Antibody variants against UPF0102 protein DMG59_12490

The target was the UPF0102 protein DMG59_12490 from Acidobacteriota: MIGTIADWLRHARRRRTWSADLATGRRGEDLAHRFLRRRGFTIVARNYRLAAGDAEADLIAWDGEDLVFVEVKTRQSSEYGPPERAISDEKRAHLLRVAREYTRKTGTPWERIRFDIVSVVLTQPPELKLIRNALRLKSSYGR

The starting binder was an antibody Fv, numbered here sequentially along each chain: VH: QVQLVQSGAEVKKPGASVKVSCKAFGYTFTNVSIHWVRQAPGQGLEWVGWILPAFNKKNYAQKFQGRVTMTRDTSISTAYMELSRLRSDDTAVYYCARSETGGGRLTIWGQGTMVTVSS VL: DIQMTQSPSSVSASVGDRVTIACRASESTDEPVNWYQQRPGKAPQLLIYATSTLQSGVPSRFSGSGSGTDFTLTINSLQPEDFATYYCQQKYKFRYTFGGGTKLEIK

The predicted pose of the binder on its target:
């Protein structure tokens, strides 16, 4: 009985930790959504996933004439250091695949896309920053 | 073939309104903005505004606020520009153009529509 | 809306000359400038975008440069087909402005 109770408590603790991390990310996305709307973006998709489930864009929005794929970077105020302003090479590849599928489905020209980051620090009040063109989408197609 | 075809020439009196059409061919109309640019005889280019058809989202040059209305009919892939309270200095060729990127890269132009405003 | 001032308003030049056309924005926007060529009786054609990138099919004798408020279009070794009017264009806060134009005439 004692060993079983201890195992259950460790499992419950791990689940609470995952739930808090999910809640943090979801709150950051909600804040980013409102933040972008106030700046005149039109949000057209949230948590858009490819059918295989292996790639996702946090938000997809129109900013004026541009179709923008937005990555939301959320951190707690207790975490020291500047907010992350870069996207890993792996995430970059995933966002490009999402953008290719989305633009094909909607008939949006590839040249009209942009990749942004919204940085969210969960202070009171929350601090949000838009980082435009955070992915350097350099096409060097010579062929 | 990507193409923009505009309505024909118009002659109007001062105080009237004019509505110019721009029909799009060869691309998905709704997700690409249409710009309107005018040119008075012997004069330079003047940007009037743009419309993004998918969301009926628009921006007009300050000079035209309150006199211009840009609309669209997505079922026939057509954009419209209406200019009200016409004056003789509104006499110009009115172009529609397709923006290719968010930087106002206008690569495909309609043939232009001459609007003459005379008393 | 920003204002775009082009100079000169006109220029006379001979085939083979080098011509430079200036465009000044009324304030620094961090936005690039596009350049258009317009031949008489024709719609404008995009020549340069993103300040210095040639549109497909544009000859290499055309070049663009600049930053801040000051931008230039340069035509090296002028050809007969280059006699036209040139316009700069910039976007700021979702609105666009053309320069007043520079007419390039054969001499």
């Amino acid at each position: 009985m004692i060993g079983t109770i201890a195992d259950w408590l460790r499992h419950a603790r791990r689940r609470r930790t995952w739930s808090a991390d999910l809640a943090t990310g979801r709150r950051g996305e909600d804040l980013a959504h409102r933040f972008l709307r106030r700046r005149g973006f039109t949000i057209v998709a949230r948590n858009y996933r490819l059918a295989a489930g292996d790639a996702e864009a946090d938000l997809i929005a129109w900013d004026g004439e541009d179709l923008v794929f937005v990555e939301v970077k959320t951190r707690q105020s207790s975490e020291y250091g500047p907010p992350e302003r870069a996207i890993s090479d792996e995430k970059r590849a995933h966002l490009l695949r999402v953008a290719r599928e989305y633009t094909r489905k909607t008939g949006t020209p590839w040249e009209r896309i942009r990749f942004d980051i919204v940085s969210v620090v969960l202070t009171q009040p929350p601090e949000l920053k838009l980082i435009r063109n955070a992915l350097r989408l350099k096409s060097s197609y010579g062929r | 073939q990507v193409q923009l075809v505009q309505s024909g020439a118009e002659v109007k009196k001062p105080g009237a309104s004019v509505k110019v059409s721009c029909k799009a061919f060869g691309y998905t109309f709704t997700n690409v903005s249409i710009h309107w640019v005018r040119q008075a005889p012997g004069q330079g280019l003047e940007w009037v505004g743009w419309i993004l058809p998918a969301f009926n989202k628009k921006n007009y040059a300050q000079k035209f606020q309150g006199r211009v209305t840009m609309t669209r009919d997505t079922s026939i892939s057509t954009a419209y520009m209406e200019l009200s309270r016409l004056r003789s200095d509104d006499t110009a060729v009115y172009y529609c153009a397709r923006s290719e990127t968010g930087g106002g890269r206008l690569t495909i132009w309609g043939q232009g529509t001459m609007v003459t405003v005379s008393s | 809306d920003i204002q775009m001032t082009q100079s000169p308003s006109s220029v006379s030049a001979s085939v083979g000359d080098r011509v430079t056309i200036a465009c000044r924005a009324s304030e620094s926007t961090d936005e690039p400038v596009n350049w258009y060529q317009q031949r008489p009786g024709k719609a404008p054609q995009l020549l340069i975008y993103a300040t210095s990138t040639l549109q497909s099919g544009v000859p290499s004798r055309f070049s663009g440069s600049g930053s801040g408020t000051d931008f230039t279009l340069t035509i090296n070794s002028l050809q007969p087909e280059d006699f036209a009017t040139y316009y700069c264009q910039q976007k700021y806060k979702f609105r666009y402005t053309f320069g007043g134009g520079t007419k390039l005439e054969i001499k």

The site centred on target Glu65, a loop residue flanked by strands carrying Trp62 and Asp66, and extended to the stretch from Thr106 to Arg112. Heavy-chain Ser33 and His35 and light-chain Tyr96 all hydrogen-bonded to that glutamate. Every structure and effect on binding described here was computed, not measured.

Step 1 combined heavy-chain Ser33Met + Phe55Met + Gly102Ser with light-chain Lys91Gln. On the target, the serine had bonded to Glu65, the phenylalanine had covered Thr42, Val44 and Trp62, and the glycine backbone had bonded to Asp66, which the lysine grazed. Predicted binding was reduced. No reliable pose emerged, leaving the cause open.

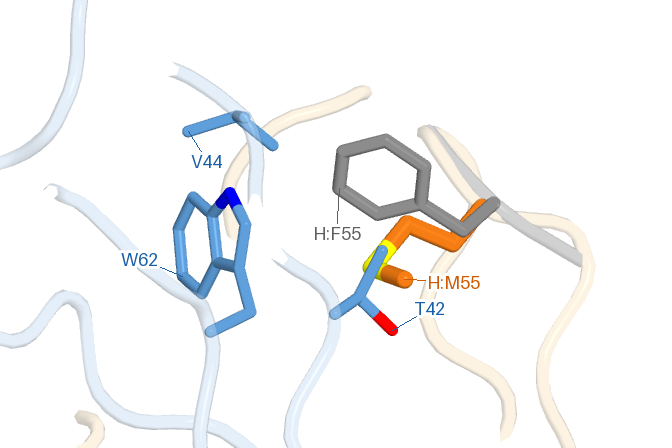
Heavy-chain Phe55Met on the earlier pose, with the old side chain gray, the new one orange, and target Thr42, Val44 and Trp62 blue. Only one of the repeated predictions is pictured each time, with dashes for its possible hydrogen bonds; the text goes by what most predictions agree on, which may be fewer bonds.

Step 2 made heavy-chain Val32Phe in CDR-H1, where valine had rested against target Pro109. The variant was predicted to bind far better and became the best design so far. The pose shifted: the ring lay against target Glu111, and heavy-chain Asn31 exchanged target Trp62 and Thr106 for Pro109 and Glu111. The larger side chain probably seated the loop more favorably.

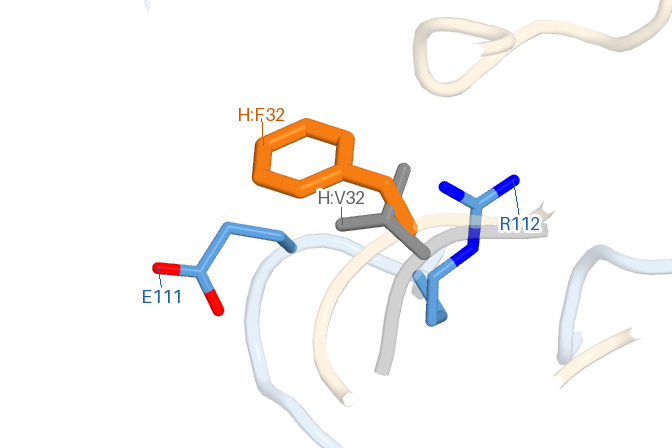
Heavy-chain Val32Phe on the new pose, beside target Glu111 and Arg112.

Step 3 joined heavy-chain Asn31Val + Gly102Val to light-chain Asp30Gly + Glu31Lys. The heavy-chain residues had hydrogen-bonded to target Glu111 and Asp66, respectively; the aspartate had made only glancing contacts, and the glutamate a salt bridge to target Arg132. Predicted affinity decreased sharply, with no dependable pose. Lost hydrogen bonds or a positive charge facing the arginine may have contributed.

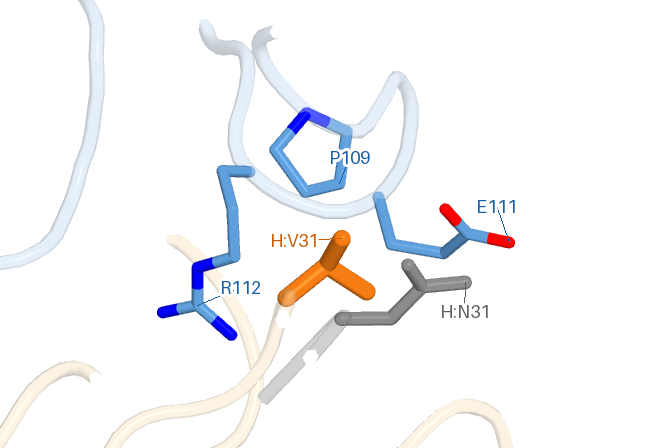
Heavy-chain Asn31Val on the earlier pose, near target Pro109, Glu111 and Arg112.

Step 4, light-chain Lys93Glu, replaced a CDR-L3 lysine lying along target Arg39 and Gly40. The mutation was expected to hurt. Glutamate found no lasting partner, and light-chain Thr29 lost its backbone bond to target Arg39. Packing apparently mattered more here than opposite charge.

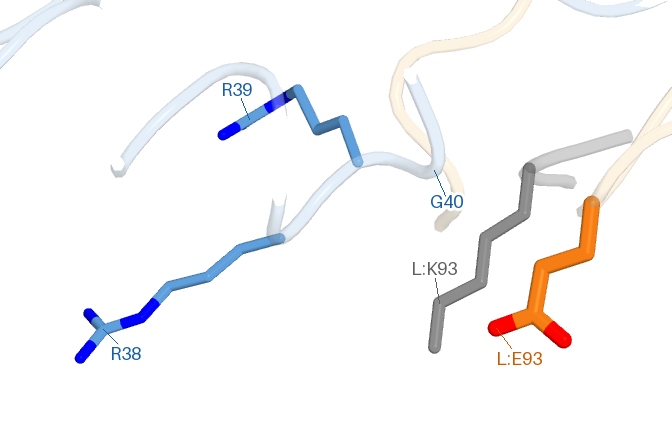
Light-chain Lys93Glu beside target Arg38, Arg39 and Gly40.

Step 5 tried heavy-chain Thr101Pro + Thr107Ser with light-chain Glu31Asp + Lys93Met. Heavy-chain Thr101 had bonded to the backbone of target Glu111, while Thr107 had no regular partner. The light-chain pair had engaged target Arg132, Arg39 and Gly40. This variant was predicted to bind worse. Proline traded the hydrogen bond for packing and the light-chain contacts persisted, so no clear cause stood out.

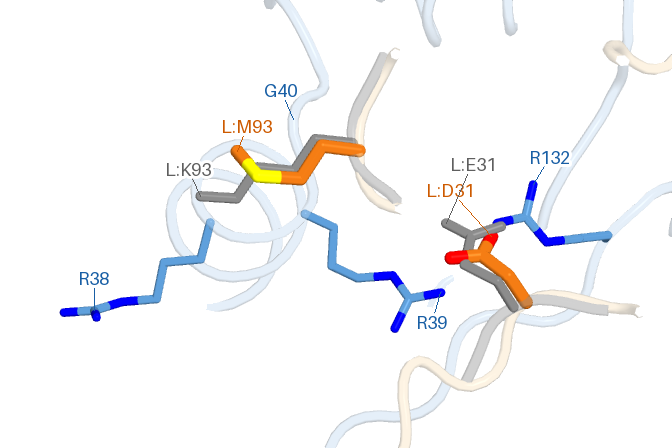
Light-chain Glu31Asp + Lys93Met with target Arg38, Arg39, Gly40 and Arg132.

Step 6 paired the same light-chain Glu31Asp + Lys93Met with heavy-chain Lys57Arg + Arg105Phe. Heavy-chain Lys57 had bonded to the backbone of target Gly64, whereas Arg105 had no stable contact. Predicted binding was greatly reduced. The new arginine kept the bond, but methionine no longer reached target Gly40, heavy-chain Gly103 released target Asp66, and light-chain Pro32 left target Arg132. These losses may have added up.

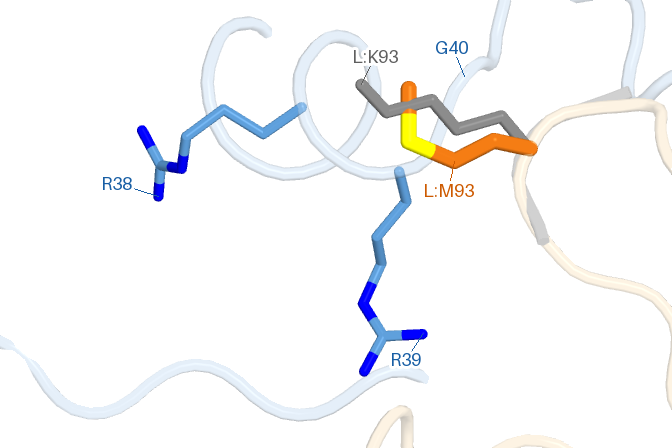
Light-chain Lys93Met near target Arg38, Arg39 and Gly40.

Step 7 introduced heavy-chain Ala54Val + Gly103Tyr. Alanine had touched target Pro109, and the glycine backbone had bonded to target Asp66. Predicted affinity increased, and both mutations were carried forward. Valine kept the proline contact, while tyrosine reached from CDR-H3 to target Arg132 and Asn133, hydrogen-bonding to the latter. That added surface plausibly helped, although neither mutation was tested alone.

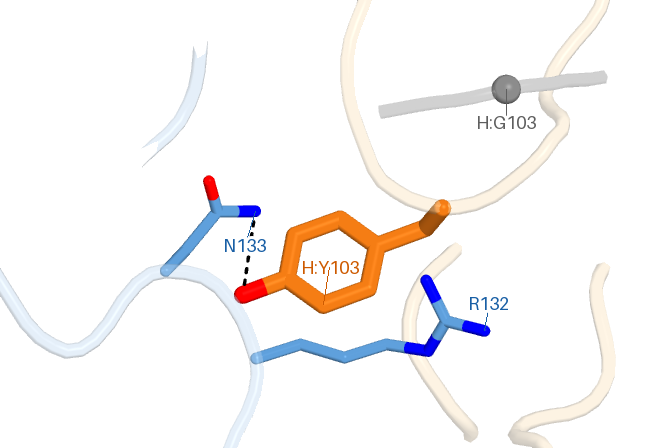
Heavy-chain Gly103Tyr on the new pose, with target Arg132 and Asn133.

Step 8 made heavy-chain Val54Met, at the CDR-H2 contact with target Pro109. Predicted binding was reduced. Methionine still met the proline, but heavy-chain Asn31 lost a backbone bond to target Arg112, suggesting that the longer side chain disturbed the neighboring loop.

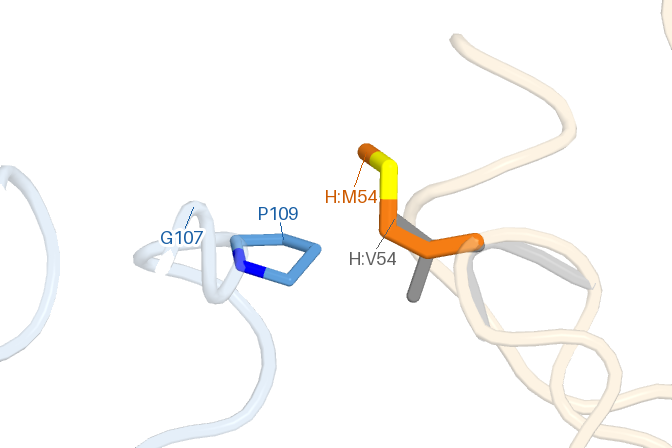
Heavy-chain Val54Met beside target Gly107 and Pro109.

Step 9, heavy-chain Val54Leu + Tyr103Val, changed the valine against target Pro109 and the tyrosine against target Arg132 and Asn133. The pair was expected to hurt badly, and the complex could not be modelled with confidence. Extra bulk at the first position and a missing ring and hydroxyl at the second were both possible causes.

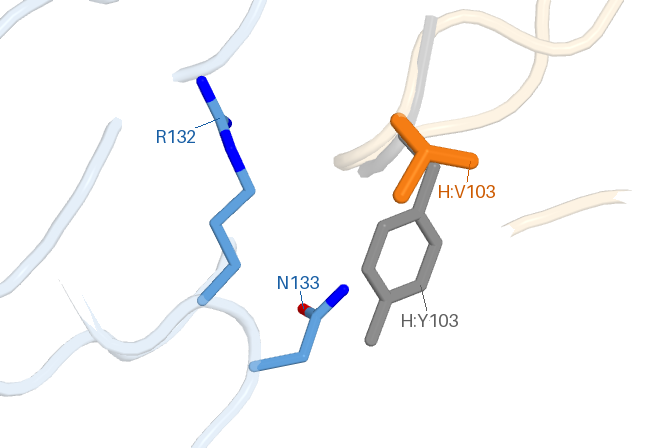
Heavy-chain Tyr103Val on the earlier pose, near target Arg132 and Asn133.

Step 10 made heavy-chain Phe55Asp + Ser99Phe + Gly102Leu + Tyr103Leu. On the target, phenylalanine had covered Trp62, Gly107 and Thr108, and the others had hydrogen-bonded to Glu65, Asp66 and Asn133, respectively. Predicted affinity decreased steeply. No trustworthy pose was available, but greasy side chains probably suited these polar partners poorly.

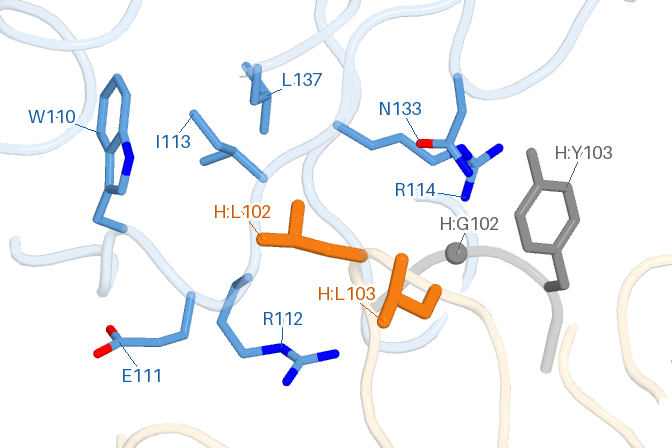
Heavy-chain Gly102Leu + Tyr103Leu on the earlier pose, with target Trp110 through Arg114, Asn133 and Leu137.

Step 11 tested heavy-chain Phe55Glu alone, replacing the ring over target Trp62, Gly107 and Thr108. The variant was predicted to bind worse. Glutamate retained only the tryptophan contact, and heavy-chain Asn31 lost its bond to target Arg112. A flexible, charged side chain seemed a poor substitute for a broad nonpolar face.

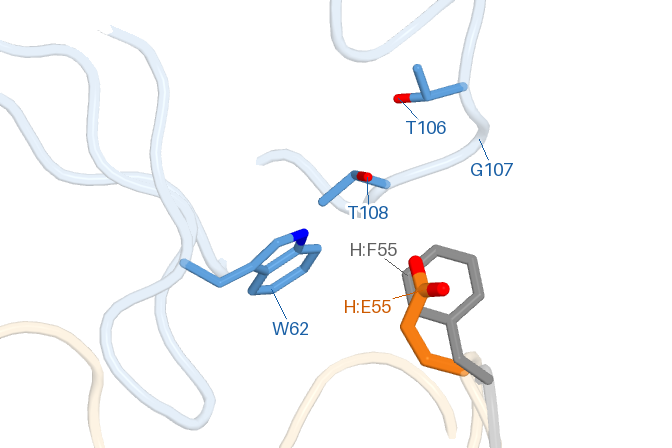
Heavy-chain Phe55Glu with target Trp62, Thr106, Gly107 and Thr108.

Step 12 combined heavy-chain Ser33His + Leu52Gln + Lys57Met with light-chain Phe94Ser. On the target, serine had bonded to Glu65 and lysine to Gly64, leucine had brushed Trp62, Glu65 and Arg112, and phenylalanine had rested on Gly40 and Gly64. Predicted binding was much reduced. Histidine may have crowded the central glutamate, though no convincing pose supported this guess.

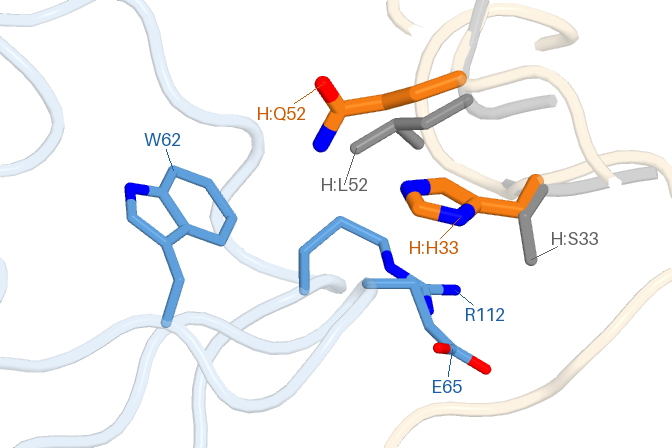
Heavy-chain Ser33His + Leu52Gln on the earlier pose, near target Trp62, Glu65 and Arg112.

Step 13, heavy-chain Phe55Ser + Ser99His, altered the ring on the target's Trp62 patch and the serine bonded to target Glu65. Together they were expected to hurt. Histidine touched target Glu65 and bonded to Arg112, but the new serine held no contact, and light-chain Lys91 lost its salt bridge to target Asp66. The losses presumably outweighed the gain.

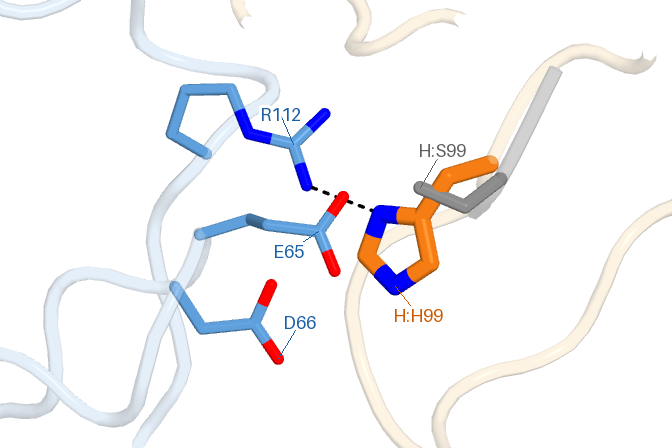
Heavy-chain Ser99His among target Glu65, Asp66 and Arg112.

Step 14 joined heavy-chain Ser99Arg + Thr101Pro to light-chain Glu31Gly + Phe94Gly. On the target, serine had bonded to Glu65 and threonine to Glu111 and Arg112; glutamate had paired with Arg39 and Arg132, and phenylalanine had covered Gly40 and Gly64. The variant was predicted to bind better and became the best design so far. The new arginine formed salt bridges with target Glu65 and Asp66, despite lying near the positive Arg112. Proline leaned on target Glu111, while both glycines made little contact. Charge pairing may have repaid the lost interactions, but no mutation's share was isolated.

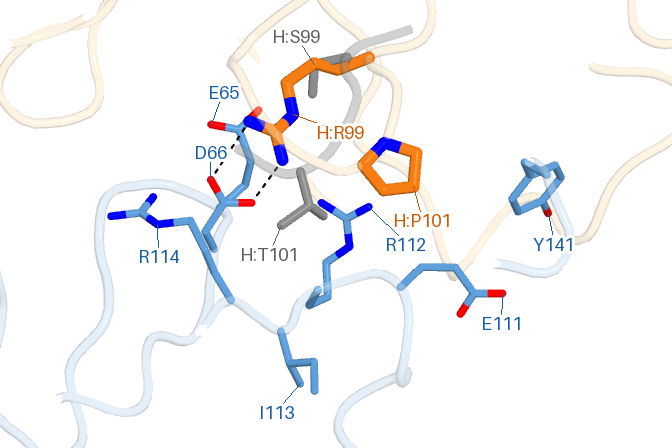
Heavy-chain Ser99Arg + Thr101Pro with target residues including Glu65, Asp66, Glu111 and Arg112.

Step 15 tried heavy-chain Phe55Tyr with light-chain Thr29Leu + Tyr92Leu + Lys93Tyr. Phenylalanine had occupied the target's Trp62 patch, and the light-chain trio had lain around target Arg39. Predicted affinity decreased. Heavy-chain Tyr55 hydrogen-bonded to target Thr108 but packed less widely, and light-chain Tyr93 missed target Gly40. Looser packing in either chain could have been responsible.

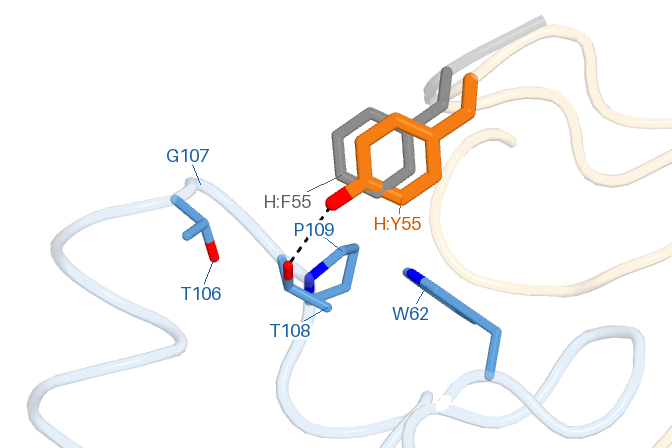
Heavy-chain Phe55Tyr beside target Trp62 and Thr106 through Pro109.

Step 16 combined heavy-chain Phe32Leu + Arg99Leu with light-chain Tyr92Phe + Gly94Arg. The phenylalanine had lain against target Glu111, the arginine had bridged target Glu65 and Asp66, and the light-chain pair had only skimmed the surface. The variant was predicted to bind far worse. Its pose was uncertain, but leucine could supply neither the ring nor the charge, a likely cost.

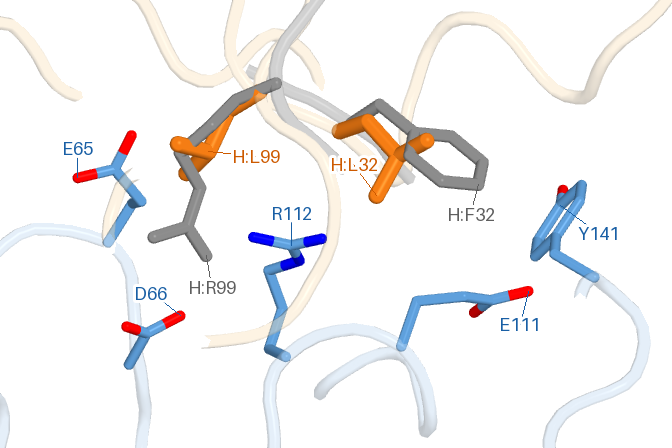
Heavy-chain Phe32Leu + Arg99Leu on the earlier pose, with target Glu65, Asp66, Glu111, Arg112 and Tyr141.

The best design overall came from step 14 and was predicted to bind far better than the start. It carried heavy-chain Val32Phe + Ala54Val + Ser99Arg + Thr101Pro + Gly103Tyr and light-chain Glu31Gly + Phe94Gly: VH: QVQLVQSGAEVKKPGASVKVSCKAFGYTFTNFSIHWVRQAPGQGLEWVGWILPVFNKKNYAQKFQGRVTMTRDTSISTAYMELSRLRSDDTAVYYCARREPGYGRLTIWGQGTMVTVSS VL: DIQMTQSPSSVSASVGDRVTIACRASESTDGPVNWYQQRPGKAPQLLIYATSTLQSGVPSRFSGSGSGTDFTLTINSLQPEDFATYYCQQKYKGRYTFGGGTKLEIK

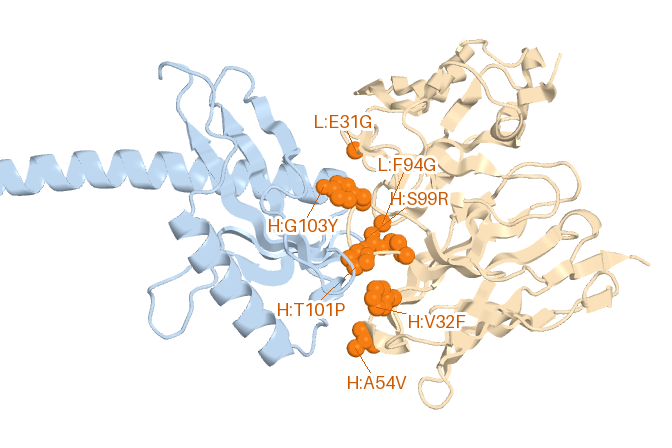
The final complex, with the target pale blue, the binder pale orange and side chains differing from the start as orange spheres.

The predictions favored surrounding the target's acidic Asp63, Glu65 and Asp66 with positive charges, from heavy-chain Arg99 and light-chain Lys91, and with hydrogen-bond donors, from heavy-chain Ser33, His35 and Trp50 and light-chain Tyr96. Around this core they favored heavy-chain aromatics: Phe32 on target Glu111, the only gain traced to a single mutation, Phe55 on target Trp62, and Tyr103 on target Asn133. Polar heavy-chain Asn31 and compact Val54 suited the surface around target Pro109, while light-chain Lys93 suited target Arg39 and Gly40.

Single mutations argued against methionine at heavy-chain 54 and glutamate at heavy-chain 55 or light-chain 93. Larger residues at heavy-chain Ser33 or Gly102 also accompanied reduced predicted binding, but only in combinations, so the case for avoiding them was less certain.